Side-chain replacements in a minibinder against a DUF7344 protein

A histidine on one of the target's helices lies against the binder's aromatic side chains, in a site otherwise rich in arginine. The target is a DUF7344 domain-containing protein from unclassified Halobacteriales, and the binder is a helical minibinder of 74 residues. All structures and binding effects here are predictions, not measurements, and may be mistaken.

Target sequence: MSTSSSPAERTGTADLTTDERHRLLSNDRRRATLAVLGDRTAPVKLADLAAAVANRMTDADAADEELVDRMKASLHHAHLPKMDSLGVVEYEPGTCRVESYRPVPDAAVI

Starting binder: SEEIDDAIEIKADDLQDALETEDLELIKRAKRKLIKYYKLARKRKSKKAKKLAKRIAFYIEYAKLLVAYFKAKQ

Here is the predicted structure of the unmutated complex.
Amino acid sequence: MSTSSSPAERTGTADLTTDERHRLLSNDRRRATLAVLGDRTAPVKLADLAAAVANRMTDADAADEELVDRMKASLHHAHLPKMDSLGVVEYEPGTCRVESYRPVPDAAVI
Amino acid sequence: SEEIDDAIEIKADDLQDALETEDLELIKRAKRKLIKYYKLARKRKSKKAKKLAKRIAFYIEYAKLLVAYFKAKQ
Repeated sequence: MSTSSSPAERTGTADLTTDERHRLLSNDRRRATLAVLGDRTAPVKLADLAAAVANRMTDADAADEELVDRMKASLHHAHLPKMDSLGVVEYEPGTCRVESYRPVPDAAVI
Repeated sequence: SEEIDDAIEIKADDLQDALETEDLELIKRAKRKLIKYYKLARKRKSKKAKKLAKRIAFYIEYAKLLVAYFKAKQ
């Protein structure tokens, strides 16, 4: 069992405190958003992201239009701005695009 | 100080998470508190507080949409 630790600067990953990481991951919509972004190449349009997140979170074959519209509103007004403030995404609300995102360590294991 | 800005941020973000309910009265209460934190952030002079005020404004717009949505379903 190695005792040495490497304080490596992680290029491309989000730099979150333990509290920030827990708060980020405490919400199902934010977790689903991270999972969807992990399978995409930026930039990602809000409309495409919201549809993918809504589909991932429903047990039905596809999310209906009302669910997708509500997901768009919650991502646009709440979750993407919060994730942007944490440095996890770069969200441009004027164009409704996620311009870039950073992987969150161990988010896929949760 | 930076500690005040951080406290406003944490409280506003907690209120944003509280908006993910289907309880209209809780949403209205959260909206009112978000407006108070918006005003507090607007009184701060830091670049962080200016960005925070803009983010809280988005939370308030979301709360308005939710109020309208759940009122229509009553």

Each variant is made from, and compared with, the template, meaning the best design so far. Replacements always refer to the binder.

Y69L replaces a helix 3 tyrosine that hydrogen-bonds to target E66 and rests on R70. Computed binding goes down. Leucine still reaches R70 but has no hydroxyl for E66, which probably explains the loss. Binder Y62 also loses contact with target A78.

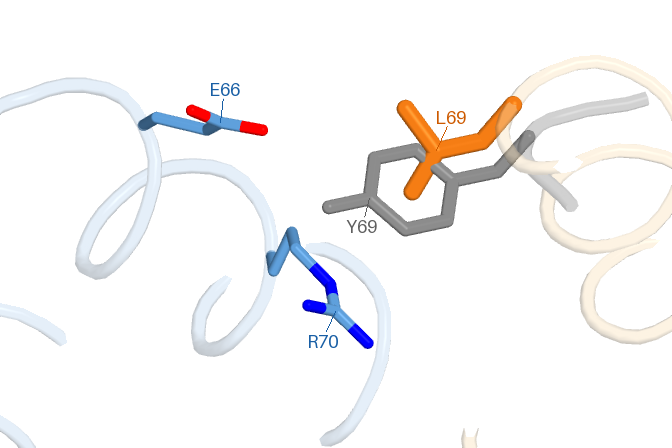
Y69L beside target E66 and R70, with the old side chain gray, the new one orange and the target residues blue. These views use one predicted model apiece and draw its polar contacts as dashes; some don't hold up in repeat predictions, and the text doesn't count them.

F58S removes a helix 3 ring that lies against target H77, P81 and P93. The variant outperforms the start in silico and becomes the template. Serine gives up the prolines but stays against H77 and hydrogen-bonds to its backbone, suggesting that a compact side chain fits here better than a ring.

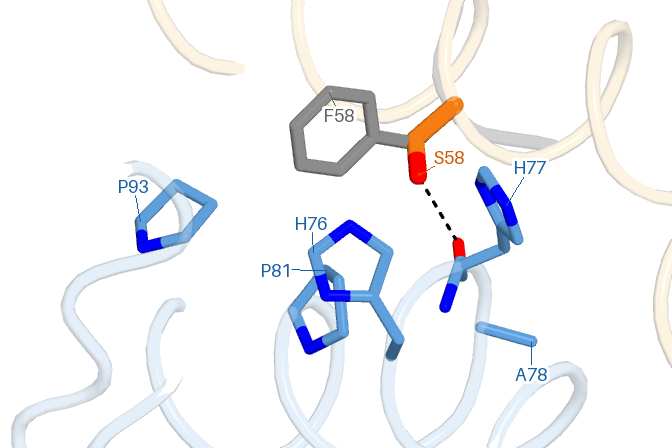
F58S with target H77, P81 and P93.

Y59D puts an acid in place of the neighboring tyrosine, which covers target A78. It underperforms in silico. Aspartate only grazes H77 and A78, and binder D17 loses its salt bridge to target K82, although binder D13 gains bridges to R23 and K82. A carboxylate is probably a poor partner for the alanine's methyl group.

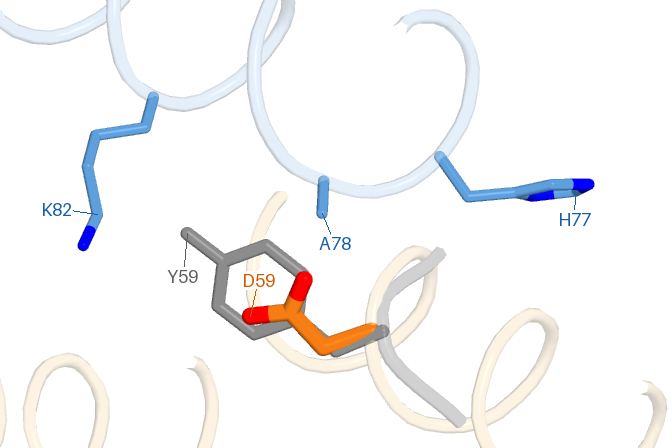
Y59D near target H77, A78 and K82.

E20R/R55H changes a loop glutamate hydrogen-bonded to target N27 and H79, along with a helix 3 arginine that touches target P81 and hydrogen-bonds to S85. Computed binding goes down sharply, and the binder cannot be placed reliably. Repulsion between the new arginine and target R29 is plausible, but either replacement could be responsible.

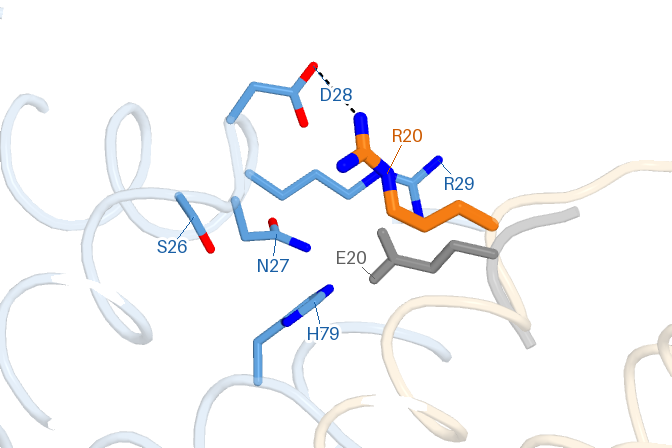
E20R near target N27, R29 and H79.

I10Y/Y62R alters a helix 1 isoleucine that grazes target R23 and a helix 3 tyrosine spread over target A73, S74, H77 and A78. The pair underperforms by a wide margin in silico. The binder shifts, leaving its R62 against H77 and P81 and its Y10 without a lasting partner. New salt bridges form, but binder E20 loses its hydrogen bond to target H79. Removing the ring at 62 may unseat the helix, though that change is not tested alone.

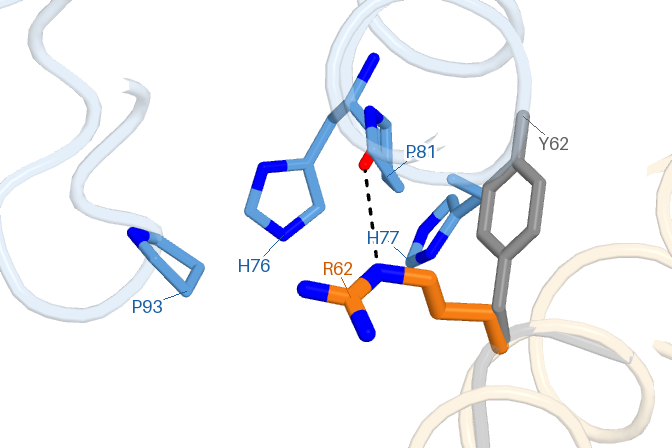
Y62R near target H77 and P81, with the old binder laid onto the new pose.

S58I/E61D replaces the serine bonded to the backbone of target H77 and shortens a helix 3 glutamate that brushes the same histidine. Computed binding goes down steeply. Isoleucine touches H77 without the hydrogen bond, and aspartate makes no persistent contact. Extra bulk at 58 and aspartate's weaker preference for helices may both contribute.

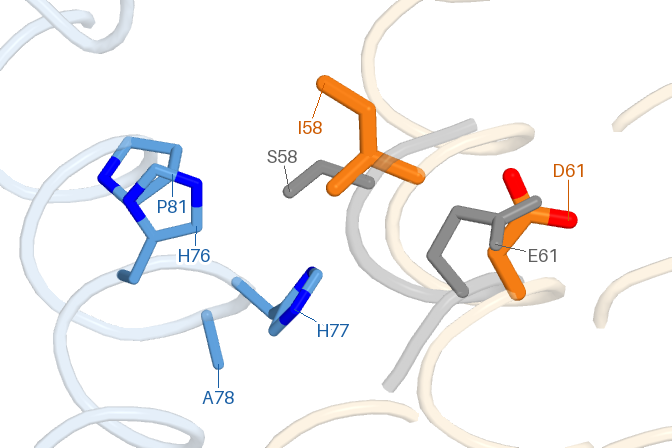
S58I/E61D with target H76, H77, A78 and P81.

D23S changes a loop aspartate that has no regular contact with the target. Computed binding goes up, and the replacement joins the template. Serine has no regular partner either, so the contacts do not explain the gain.

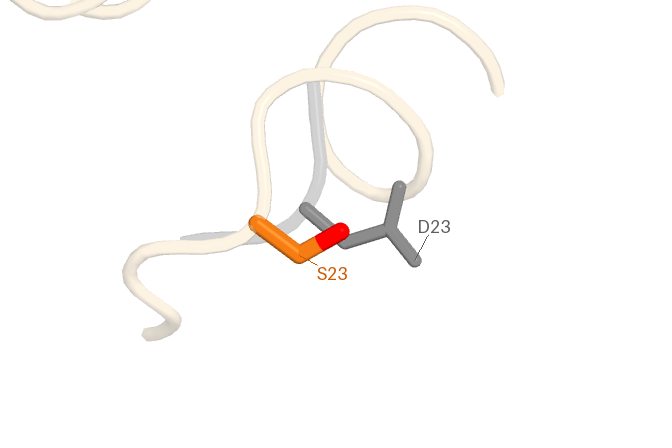
D23S, with no target residue close enough to be drawn.

D17Y/E61P replaces the helix 1 aspartate salt-bridged to target R30 and the glutamate at the edge of target H77. The variant greatly underperforms in silico, with no dependable placement on the target. Tyrosine cannot supply the charge, and proline is likely to distort helix 3; either might be enough.

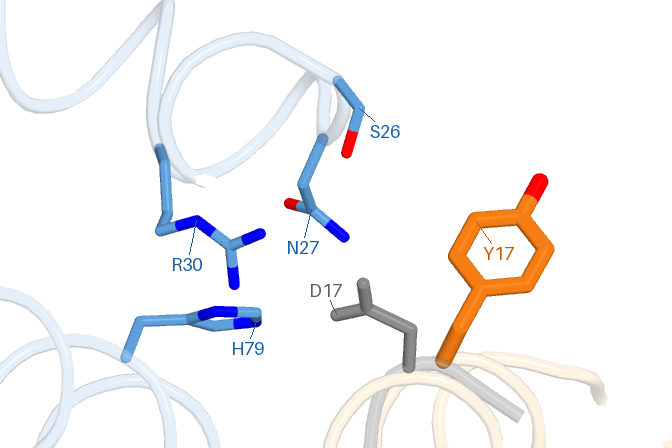
D17Y near target S26, N27, R30 and H79.

I10L/E20N changes the isoleucine near target R23 and neutralizes the loop glutamate, which hydrogen-bonds to target N27 and H79 and forms a salt bridge with R29. Computed binding holds about level, and the template stays. Leucine only skims R23 and asparagine only skims N27. New contacts from binder E61 to target H77 and from binder Y62 to target A78 may offset the lost bonds.

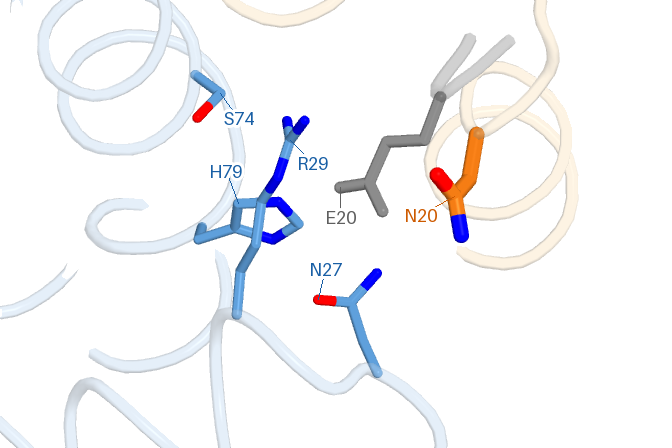
E20N with target N27, R29, S74 and H79.

E20K reverses the charge of that same glutamate, the partner of target N27, R29 and H79. Computed binding goes far down, and no reliable bound arrangement emerges. A long, positive side chain is probably unwelcome so near target R29 and R30.

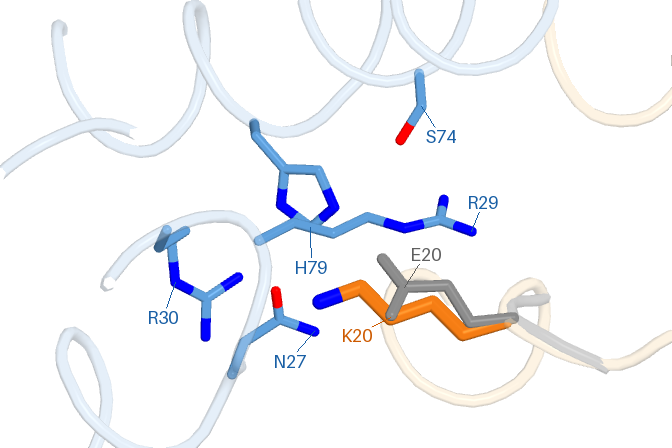
E20K near target N27, R29, R30 and H79, with the variant laid onto the earlier design's pose.

E20W brings a large, neutral ring into the glutamate's place beside target N27, R29 and H79. In silico it underperforms heavily. Tryptophan leans on target R29 and S74 without the glutamate's polar bonds, and binder Y62 loses its hydrogen bond to R29. Since the asparagine variant is tolerated, bulk and nonpolar character seem likelier causes than lost charge alone.

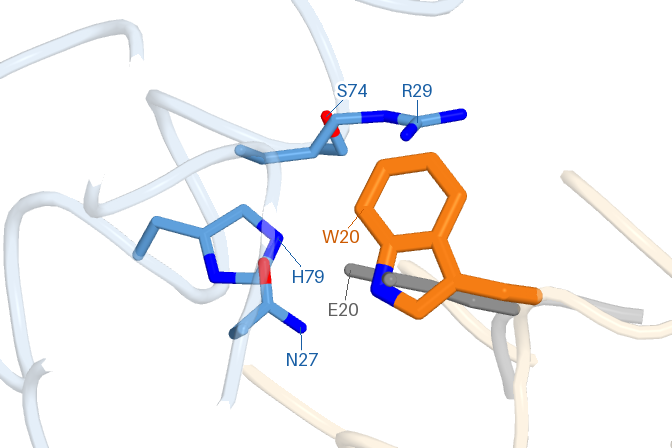
E20W among target N27, R29, S74 and H79.

Q16A/L66Q trims a helix 1 glutamine resting on target A78 and replaces a helix 3 leucine with no consistent target contact. This variant outperforms the template in silico, and both replacements are carried forward. Alanine makes no lasting contact, while the new glutamine hydrogen-bonds to target R70 and binder E61 settles against target H77. The added bond is a plausible cause, but the effects of the two replacements cannot be separated.

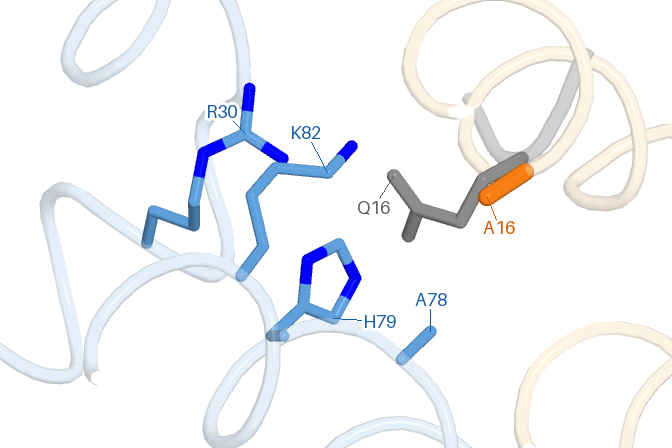
Q16A near target R30, A78, H79 and K82.

I10E places an acid where isoleucine only brushes target R23. Computed binding is essentially unchanged, so isoleucine stays. The glutamate gains a salt bridge and a backbone hydrogen bond with R23, but these may do little more than repay the cost of displacing water.

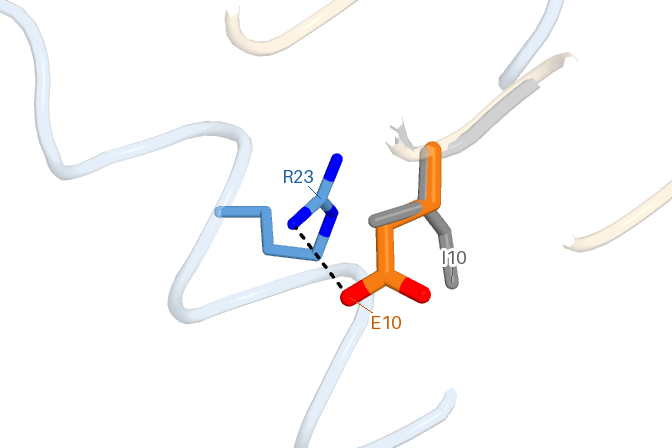
I10E beside target R23.

D13W enlarges a helix 1 residue that lies against target K82. The variant ties with the template in silico and is not kept. Tryptophan spreads across target R23, L24, R30, K82 and L86, with a backbone hydrogen bond to K82. Meanwhile binder Y69 and K73 lose contacts with target E66, so gains in one region may be cancelled in another.

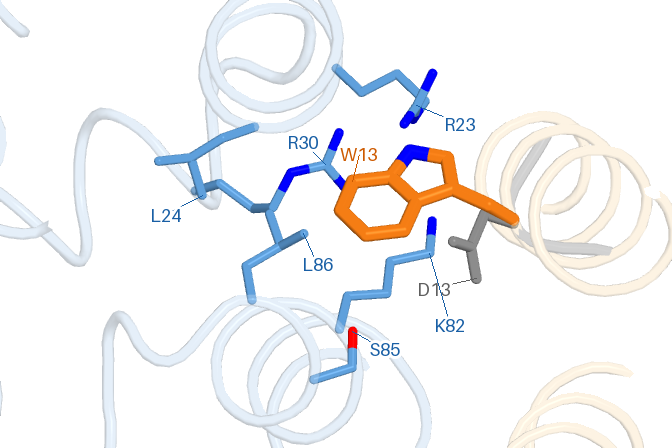
D13W with target R23, L24, R30, K82 and L86.

E20L substitutes a hydrocarbon side chain for the glutamate bonded to target N27, R29 and H79. Computed binding goes down by a large margin, and the binder's position becomes uncertain. Leucine is close to asparagine in size, which suggests that polarity matters here in its own right.

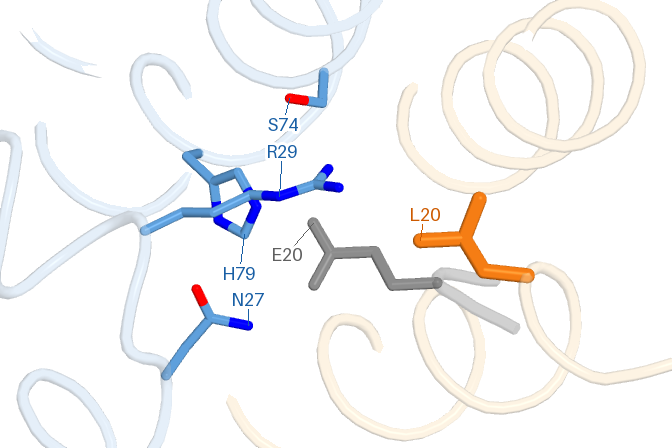
E20L near target N27, R29 and H79, with the variant laid onto the earlier design's pose.

S58T adds a methyl group to the serine bonded to the backbone of target H77. Performance in silico is about the same, and serine remains. Threonine preserves the bond and the contact, apparently with room for its methyl, although binder Y62 loses its hydrogen bond to target R29.

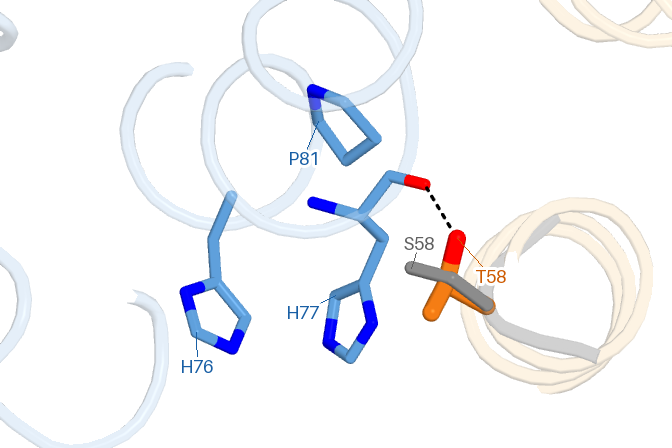
S58T with target H76, H77 and P81.

S58V/Y62F removes the hydroxyls that bond to the backbone of target H77 and to target R29, respectively. Computed binding hardly moves, and the template is retained. Valine still touches H77, phenylalanine covers target A73, S74, H77 and A78, and binder E20 gains a hydrogen bond to S74. Compactness at 58 and a ring at 62 may therefore matter more than either hydroxyl.

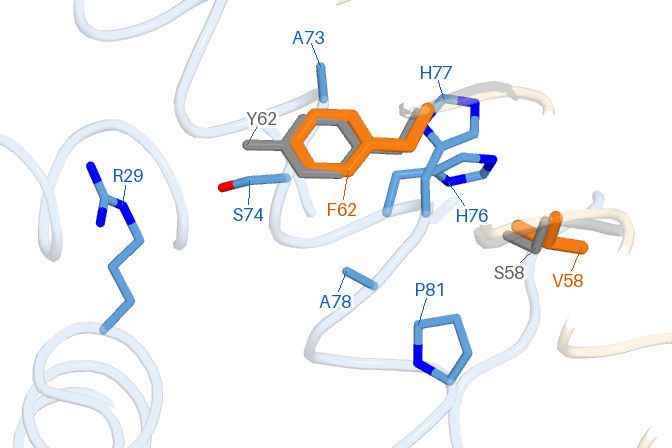
S58V/Y62F with target R29, A73, S74, H77 and A78.

Y59L/Q66P replaces the tyrosine over target A78 and the glutamine bonded to target R70. The variant underperforms severely in silico. Leucine keeps the A78 contact, but proline loses R70. Farther away, binder D17 loses its bridge to target R30 and binder E20 its bond to target N27. A proline-induced distortion of helix 3 could explain such distant effects, though Y59L may contribute.

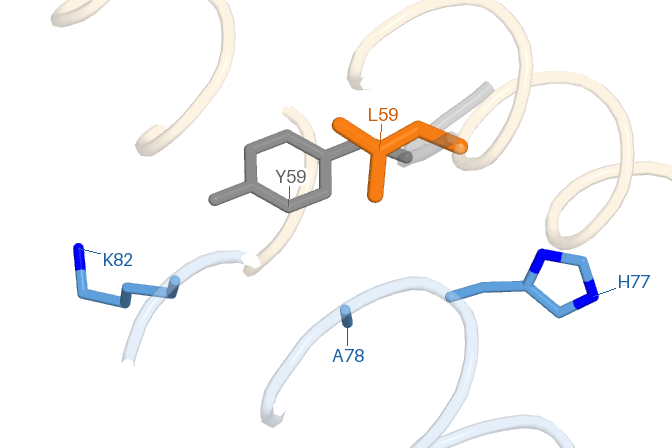
Y59L near target H77, A78 and K82.

E61R reverses the charge of the glutamate lying against target H77. Computed binding stays roughly where it is, and the replacement is not adopted. Arginine keeps the H77 contact, which seems indifferent to charge, while the salt bridges from binder D14 to target R23 and from binder K73 to target E66 disappear.

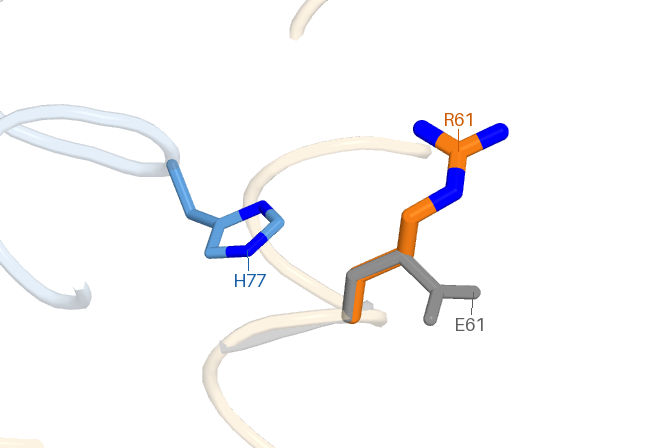
E61R beside target H77.

The best design overall carries Q16A/D23S/F58S/L66Q. It far outperforms the start in silico, and its interface is predicted with confidence.

Final binder: SEEIDDAIEIKADDLADALETESLELIKRAKRKLIKYYKLARKRKSKKAKKLAKRIASYIEYAKLQVAYFKAKQ

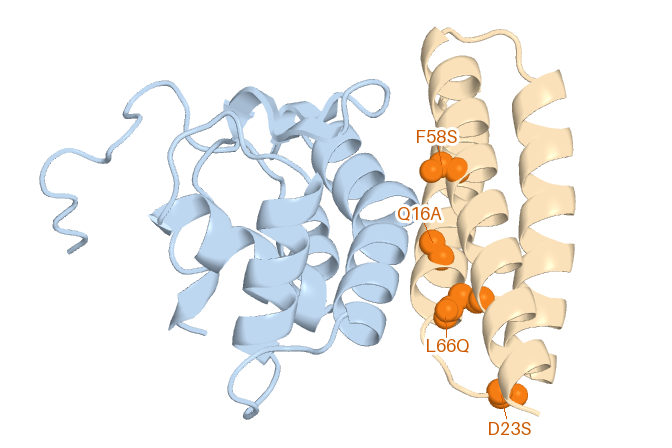
The whole final complex, with the target pale blue, the binder pale orange and the side chains of Q16A/D23S/F58S/L66Q as orange spheres.

The predictions favor a binder whose helix 1 and adjoining loop present acids to the target's basic residues: D14 to target R23, D17 to target R30 and K82, and E20 to target R29, with hydrogen bonds to N27 and H79. Glutamate suits position 20, and asparagine is tolerated alongside I10L, whereas positive or hydrophobic side chains there sharply lower computed binding. Extra contacts from binder positions 10 and 13 bring no clear predicted gain.

Along helix 3, the predictions favor a compact residue such as serine or threonine at 58 against target H77, tyrosine over aspartate at 59 against target A78, and an aromatic ring at 62 across target A73, S74 and H77. Hydrogen-bonding side chains flank this core in the best design, with R55 reaching target S85, Q66 reaching target R70 and Y69 reaching target E66. Position 61 accepts glutamate or arginine, and serine is preferred to aspartate at binder position 23 for reasons the contacts leave open. Proline in helix 3 looks best avoided, although it appears only in paired replacements.